# Mutating a minibinder against a bacterial DUF4160 protein

The surface covered by this binder lies on a bacterial DUF4160 domain-containing protein, where a β-strand turns through a short loop into a helix. The strand offers backbone groups for hydrogen bonding, while the helix presents a mixture of nonpolar and charged side chains.

Target sequence: MPTVQQIPGPYRLYFYSFDCTEPPHVHVQRERMVCKFWLDPLMLCDNHGFTPHELRKIRHLIERYNDHIMEAWYEHCGETPDYD

Starting minibinder, 75 residues: MKMEETKEYKEFMKKYRELQKKHGKKIGGVSFHLEPDGRLIPNFVAKDAEAFDELADIAEEFIEKYLKKLKELKQ

A model of the two together, with the target as the first chain:
């Protein structure tokens, strides 16, 4: 599972190898808690254990580092449309 | 006790309906489930920051109130 590097805080952001058939998204983990966010539009998909306060923090984190996370997604999954 | 029948849940739903009116399609739904360890965990759909933050606020308020009620009933 590739981990998105250089994201501050206690969260691990990562992708599964088989997720590349879906729209861009990121998995977020802290301890035993995990959630999934779609990246475009930024939208909570699934949540296992995070409180609303933590989900807000996670959404802000993803929003702040969106370009970095999107770049990591395309590096992981290969190229999508070559320009826009 | 059913969560949906509590005063706390009814208050949440009132606020949630107001948010649905305010934000329209940007709010797609909300649910709660009780974990075996006693945490009440939300899942919800909100398509922008304002909708997300407001929905998260009322969900947090509900969770706190409901869990306090459950603790009081155990005593």
């Amino acid at each position: 599972m590739p981990t998105v590097q250089q994201i501050p805080g206690p969260y691990r952001l990562y992708f599964y190898s088989f997720d590349c058939t879906e729209p861009p998204h990121v998995h977020v983990q802290r301890e035993r808690m995990v959630c999934k966010f779609w990246l475009d539009p930024l939208m909570l998909c699934d949540n296992h254990g995070f409180t609303p306060h933590e989900l807000r923090k996670i959404r802000h984190l993803i929003e702040r580092y969106n370009d970095h996370i999107m770049e990591a997604w395309y590096e992981h999954c290969g190229e999508t449309p070559d320009y826009d | 006790m059913k969560m949906e029948e509590t005063k706390e849940y009814k208050e949440f739903m009132k606020k949630y309906r107001e948010l649905q009116k305010k934000h329209g399609k940007k709010i797609g739904g909300v649910s709660f489930h009780l974990e075996p360890d006693g945490r009440l965990i939300p899942n919800f759909v909100a398509k922008d920051a304002e909708a997300f933050d407001e929905l998260a606020d009322i969900a947090e308020e509900f969770i706190e109130k409901y869990l306090k009620k459950l603790k009081e009933l155990k005593q």

All structures and binding effects described here were computed, and experiments might show something different. A script chose the mutations, making each candidate from the running best, which at first was the starting design.

## 1. F52→Y

F52→Y was predicted to leave the binder about as potent as the starting design. The mutation added a hydroxyl to an aromatic ring in the binder's second helix. Neither version could be placed reliably on the target, so the tie said little about the ring's surroundings, and F52 stayed.

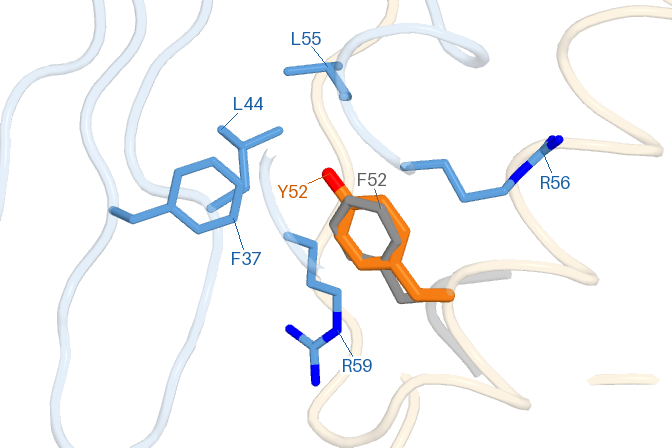
F52→Y near target F37, L44, L55, R56 and R59, with the old side chain gray, the new one orange and target residues blue. Here and below, any dashes link polar atoms that lie close in one sampled model; the text follows the consensus of the predictions, so the two can differ.

## 2. A46→D

The A46→D candidate was expected to bind more weakly than the running best and was dropped. Aspartate is generally a poor strand former, which may have mattered here in the binder's second strand, but with the docking uncertain before and after, no contact could explain the loss.

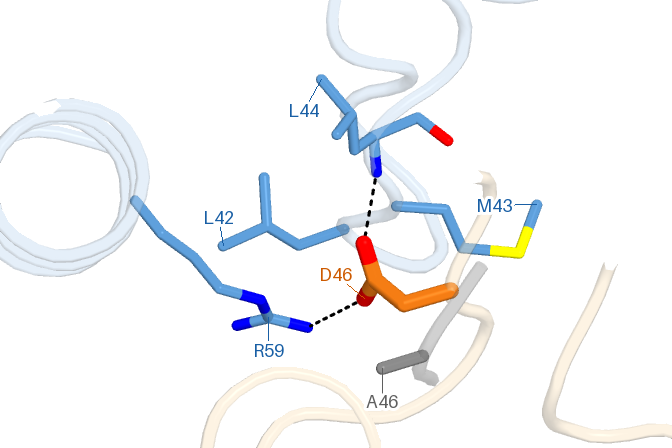
A46→D with target L42, M43, L44 and R59.

## 3. D57→E

In the modelled complex, D57→E bound more favorably and became the running best. The binder now took up a well-defined position on the target. Yet the new glutamate, in the second helix, made no consistent contact there. Glutamate suits helices better than aspartate does, so the benefit may have come from steadying the binder itself.

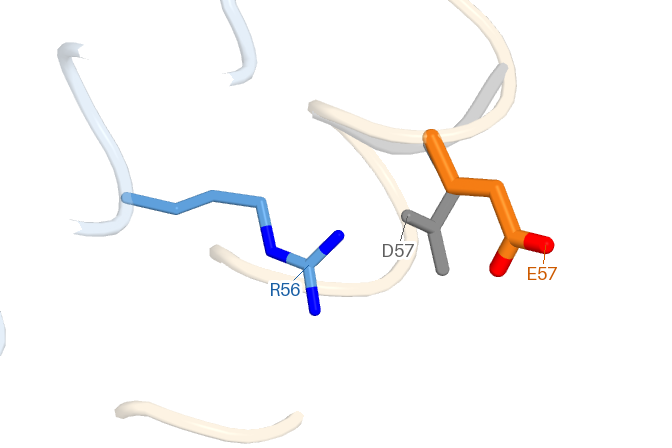
D57→E beside target R56.

## 4. N43→V

N43→V rendered the binder less potent in the prediction and was discarded. From the second strand, the asparagine had hydrogen-bonded to the backbone of target C45. A valine side chain cannot do that, and the docking became uncertain, suggesting that this polar link helped align the binder with the target's strand.

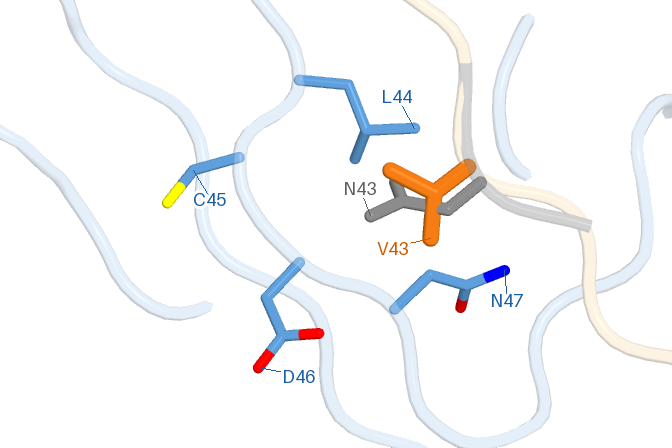
N43→V with target L44, C45, D46 and N47.

## 5. I41→Q

Weaker binding was expected of I41→Q than of the running best, so it was not kept. The isoleucine, also in the second strand, had rested against G49 in the target's loop. With glutamine, no dependable arrangement emerged. A flexible polar side chain was perhaps a poorer cover for the backbone that a glycine leaves exposed.

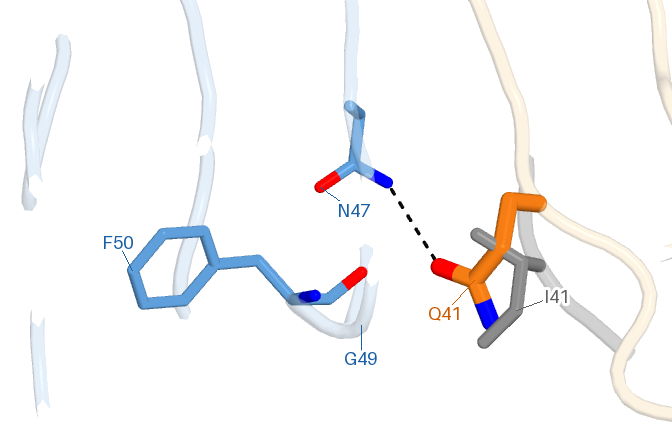
I41→Q near target N47, G49 and F50.

## 6. F52→Q

In the calculations, F52→Q bound far less favorably than the running best and was rejected. The binder's phenylalanine had nestled among target F37, L55, R56 and R59, whereas the glutamine version had no clear seat on the target. An aromatic ring, a leucine and the aliphatic stems of arginines make a largely nonpolar site, which glutamine probably could not fill as a ring did.

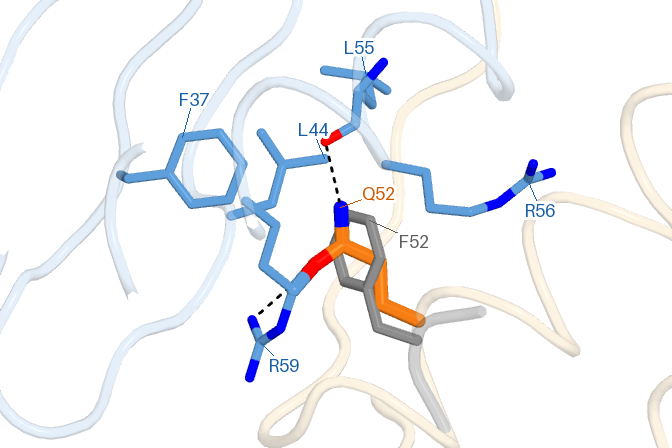
F52→Q among target F37, L44, L55, R56 and R59.

## 7. A59→L

A59→L was predicted to make the binder more potent, and it joined E57 in the running best. Both the old and new side chains reached from the second helix to target P52, but leucine offered the proline ring more nonpolar surface. Binder F44 also gained a contact with target L44, so the benefit may have reflected a closer fit beyond the mutated site.

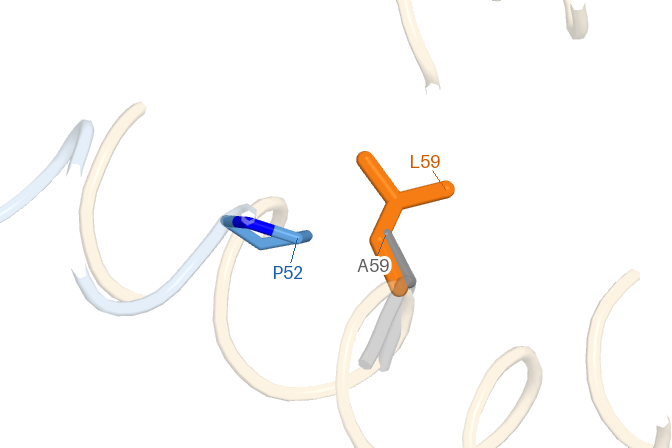
A59→L beside target P52.

## 8. I41→Y

The I41→Y candidate was expected to bind far more tightly and became the running best, carrying E57 and L59 with it. Where isoleucine had met only target G49, tyrosine lay along target N47, H48 and G49. Binder N43 also moved its hydrogen bond from the backbone of target C45 to that of target N47, and settled against that residue. The broad ring plausibly matched the end of the target's strand and improved its neighbor's seating.

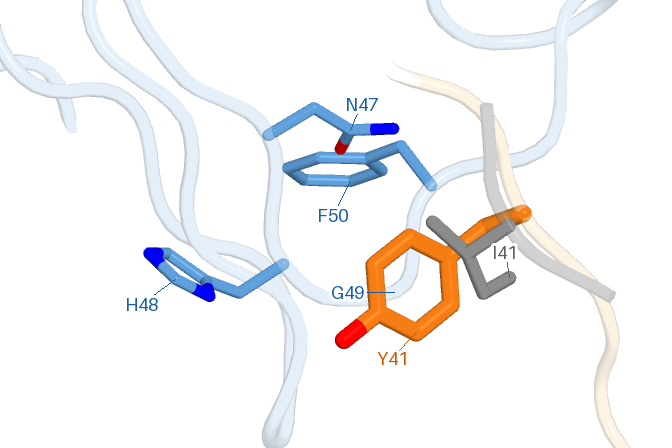
I41→Y with target N47, H48, G49 and F50.

## 9. Y41→E

Modelled with the target, Y41→E bound far less favorably than the running best, so tyrosine stayed. Glutamate still touched target H48 and G49, and even hydrogen-bonded to the G49 backbone, but it lost target N47. Binder N43 also let go of target N47 and returned to the C45 backbone. The new hydrogen bond apparently could not repay the loss of the ring and the arrangement that came with it.

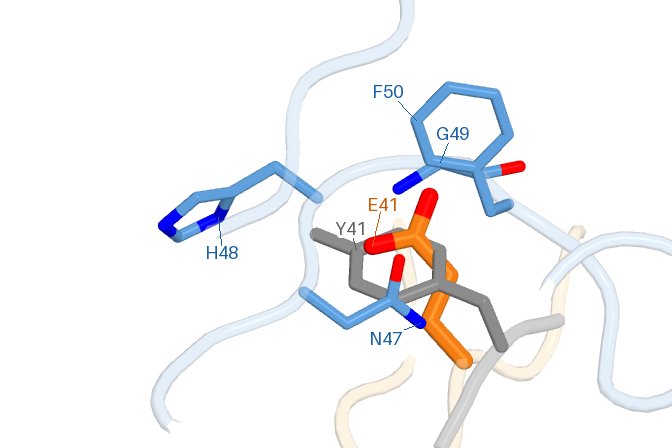
Y41→E with target N47, H48, G49 and F50.

## 10. E60→D

E60→D left predicted potency about level with the running best and was not adopted. In the second helix, the glutamate had leaned on target P52 and hydrogen-bonded to the backbone of target H53. The shorter aspartate kept only the proline contact, which suggested that the hydrogen bond was worth little.

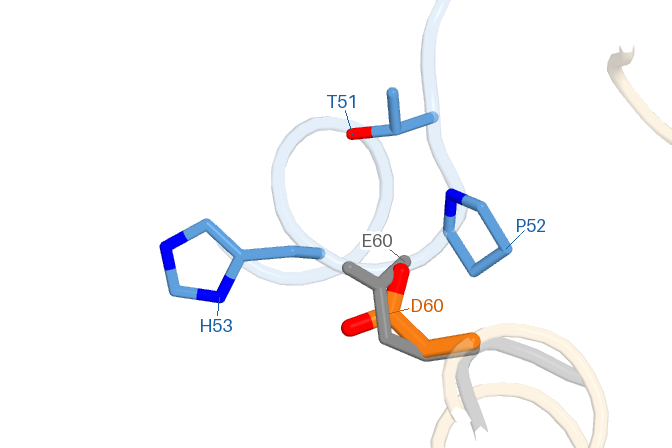
E60→D near target T51, P52 and H53.

## 11. A56→V

The A56→V candidate was expected to bind about as tightly as the running best, which stayed unchanged. Like alanine, valine at this second-helix position touched target P52 and R56. The salt bridge to target R56 passed from binder D53 to binder E60, which now rested on target H53 instead of hydrogen-bonding to its backbone. These exchanges seemed roughly to cancel.

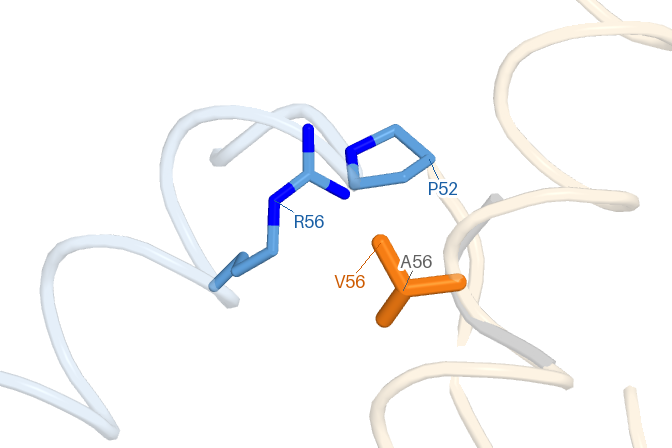
A56→V beside target P52 and R56.

## 12. Y16→F

In the computed complex, Y16→F bound about as favorably as the running best and was not carried forward. This position lay in the binder's first helix, where neither ring kept up any contact with the target. Removing the hydroxyl presumably changed little that the interface depended on.

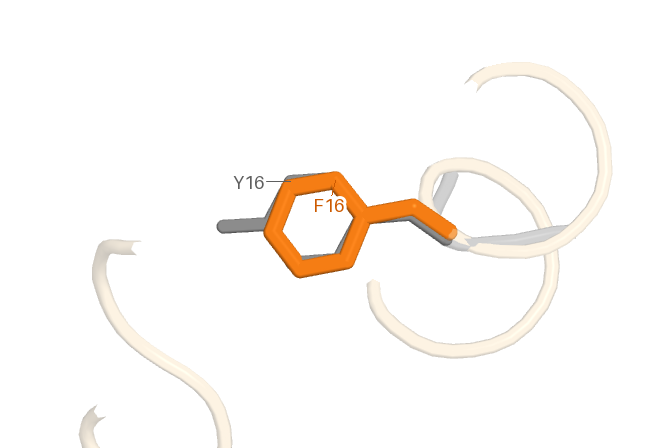
Y16→F, with no target residue near enough to be drawn.

## 13. E60→H

E60→H gave a binder of much the same predicted potency as the running best, so E60 remained. Histidine lay against target P52 and H53 without the glutamate's hydrogen bond. Binder D53 and A56 lost their contacts with target R56, while binder E57 took over the salt bridge and hydrogen-bonded to target H53. The acidic residues along this helix appeared able to stand in for one another.

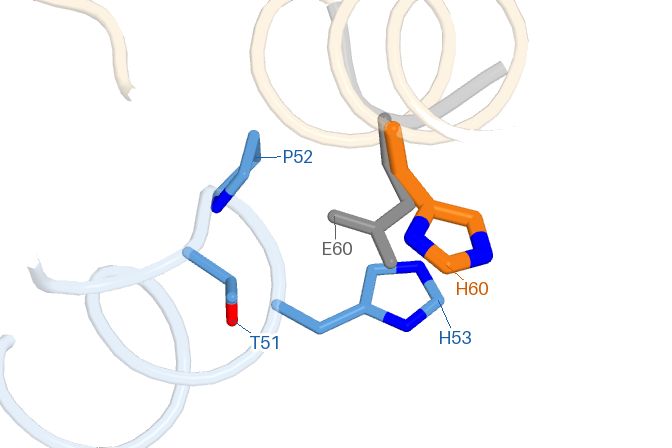
E60→H near target T51, P52 and H53.

## 14. Y41→D

The expectation for Y41→D was weaker binding than the running best, and it was set aside. Aspartate touched target H48 and hydrogen-bonded to the backbone of target G49, but binder N43 again slipped from target N47 back to C45. As with glutamate, lost aromatic packing was the likely cause, although the contacts did not explain why aspartate cost less.

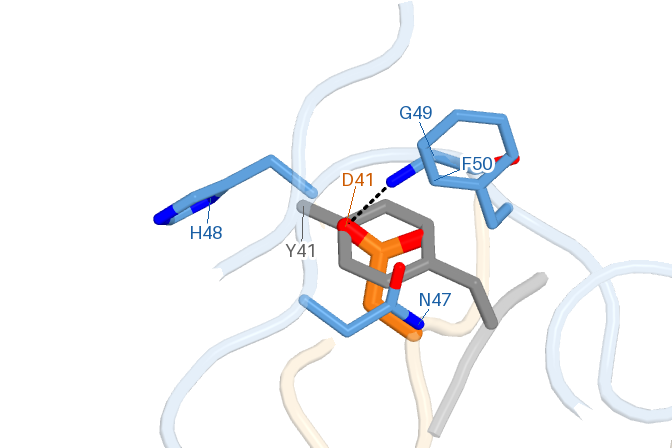
Y41→D with target N47, H48, G49 and F50.

## 15. A56→W

In the model, A56→W bound far less favorably than the running best and was dropped. Alanine had fitted against target P52 and R56, and with tryptophan the binder could no longer be placed reliably. Since valine had been tolerated, the likeliest reading was that the site had a little spare room, but too little for an indole.

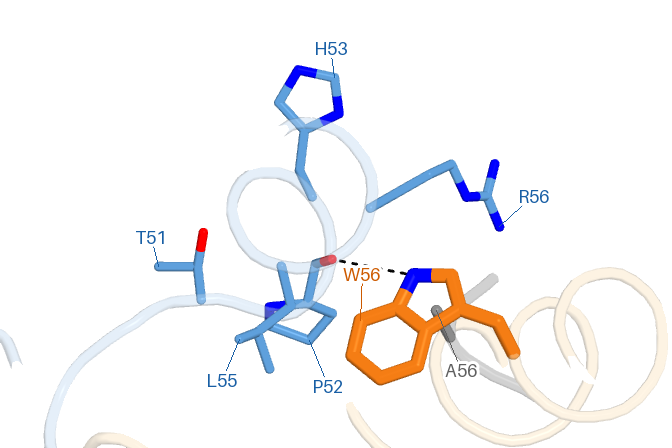
A56→W among target T51, P52, H53, L55 and R56.

## 16. P42→Y

P42→Y was predicted to render the binder far less potent and was rejected. This second-strand proline had linked both parts of the site, its backbone hydrogen-bonding to target N47 and its ring meeting target P52. Tyrosine left the docking unresolved. Extra bulk, a less constrained backbone or both could have been responsible.

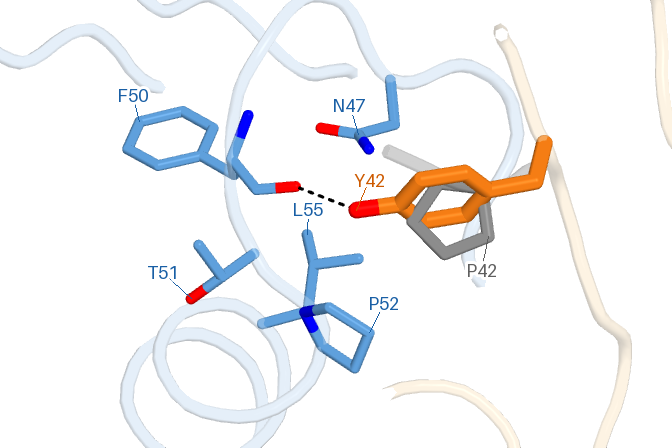
P42→Y with target N47, F50, T51, P52 and L55.

## 17. A49→L

The A49→L candidate was expected to bind more weakly than the running best, so alanine was retained. In the second helix, alanine had only grazed target R59 and E63. Leucine made fuller contact with both, and binder D53 gained a salt bridge to target R59. These gains did not explain the loss, though crowding charged groups with a nonpolar side chain may have carried a cost.

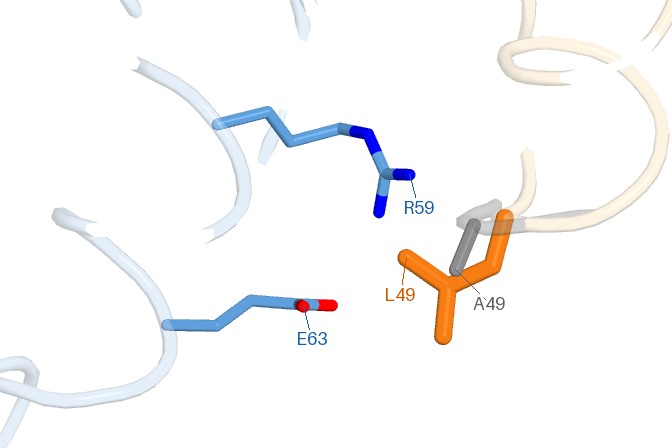
A49→L beside target R59 and E63.

## 18. K47→R

In the predicted complex, K47→R bound about as favorably as the running best and was not kept. From a binder loop, either side chain lay against target M43. Both have a long aliphatic stem behind a positive tip, so they probably offered the methionine much the same surface.

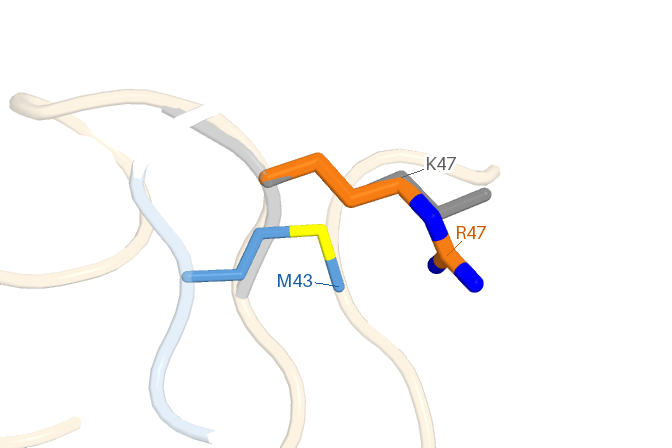
K47→R beside target M43.

## The best design and what the target wants

The best design overall was candidate 8, which carried D57→E, A59→L and I41→Y. It had a confidently modelled interface and was predicted to bind far better than the starting design.

Final sequence: MKMEETKEYKEFMKKYRELQKKHGKKIGGVSFHLEPDGRLYPNFVAKDAEAFDELAEILEEFIEKYLKKLKELKQ

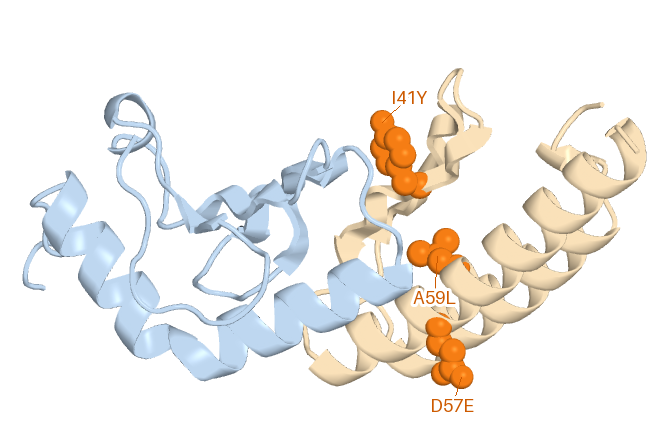
The whole final complex, with the target pale blue, the binder pale orange and the side chains that differ from the start as orange spheres.

Along the target's strand and loop, the predictions favored an aromatic ring at binder position 41, with tyrosine covering target N47, H48 and G49. Beside it they favored keeping the compact P42 and the hydrogen-bonding N43, both engaging target N47. Binder F44 added nonpolar contact with target L44 and L55, though it was never varied, and either lysine or arginine at binder position 47 served against target M43.

Against the target's helix, they favored a ring at binder position 52, where phenylalanine met target F37, L55, R56 and R59, along with a small side chain at binder position 56 and leucine at 59. The last two gathered around target P52 together with binder P42, E60 and the untested I63. Glutamate was preferred to aspartate at binder position 57, perhaps for the sake of the helix. Binder position 60 accepted glutamate, aspartate or histidine, and it seemed to matter little which acidic residue paired with target R56.

On the binder, the predictions argued against glutamine or an acid at 41, tyrosine at 42, valine at 43, aspartate at 46, leucine at 49, glutamine at 52 and anything as bulky as tryptophan at 56. Overall, they favored aromatic and nonpolar side chains sized to their sites, and an added hydrogen bond or salt bridge was no guarantee of improvement.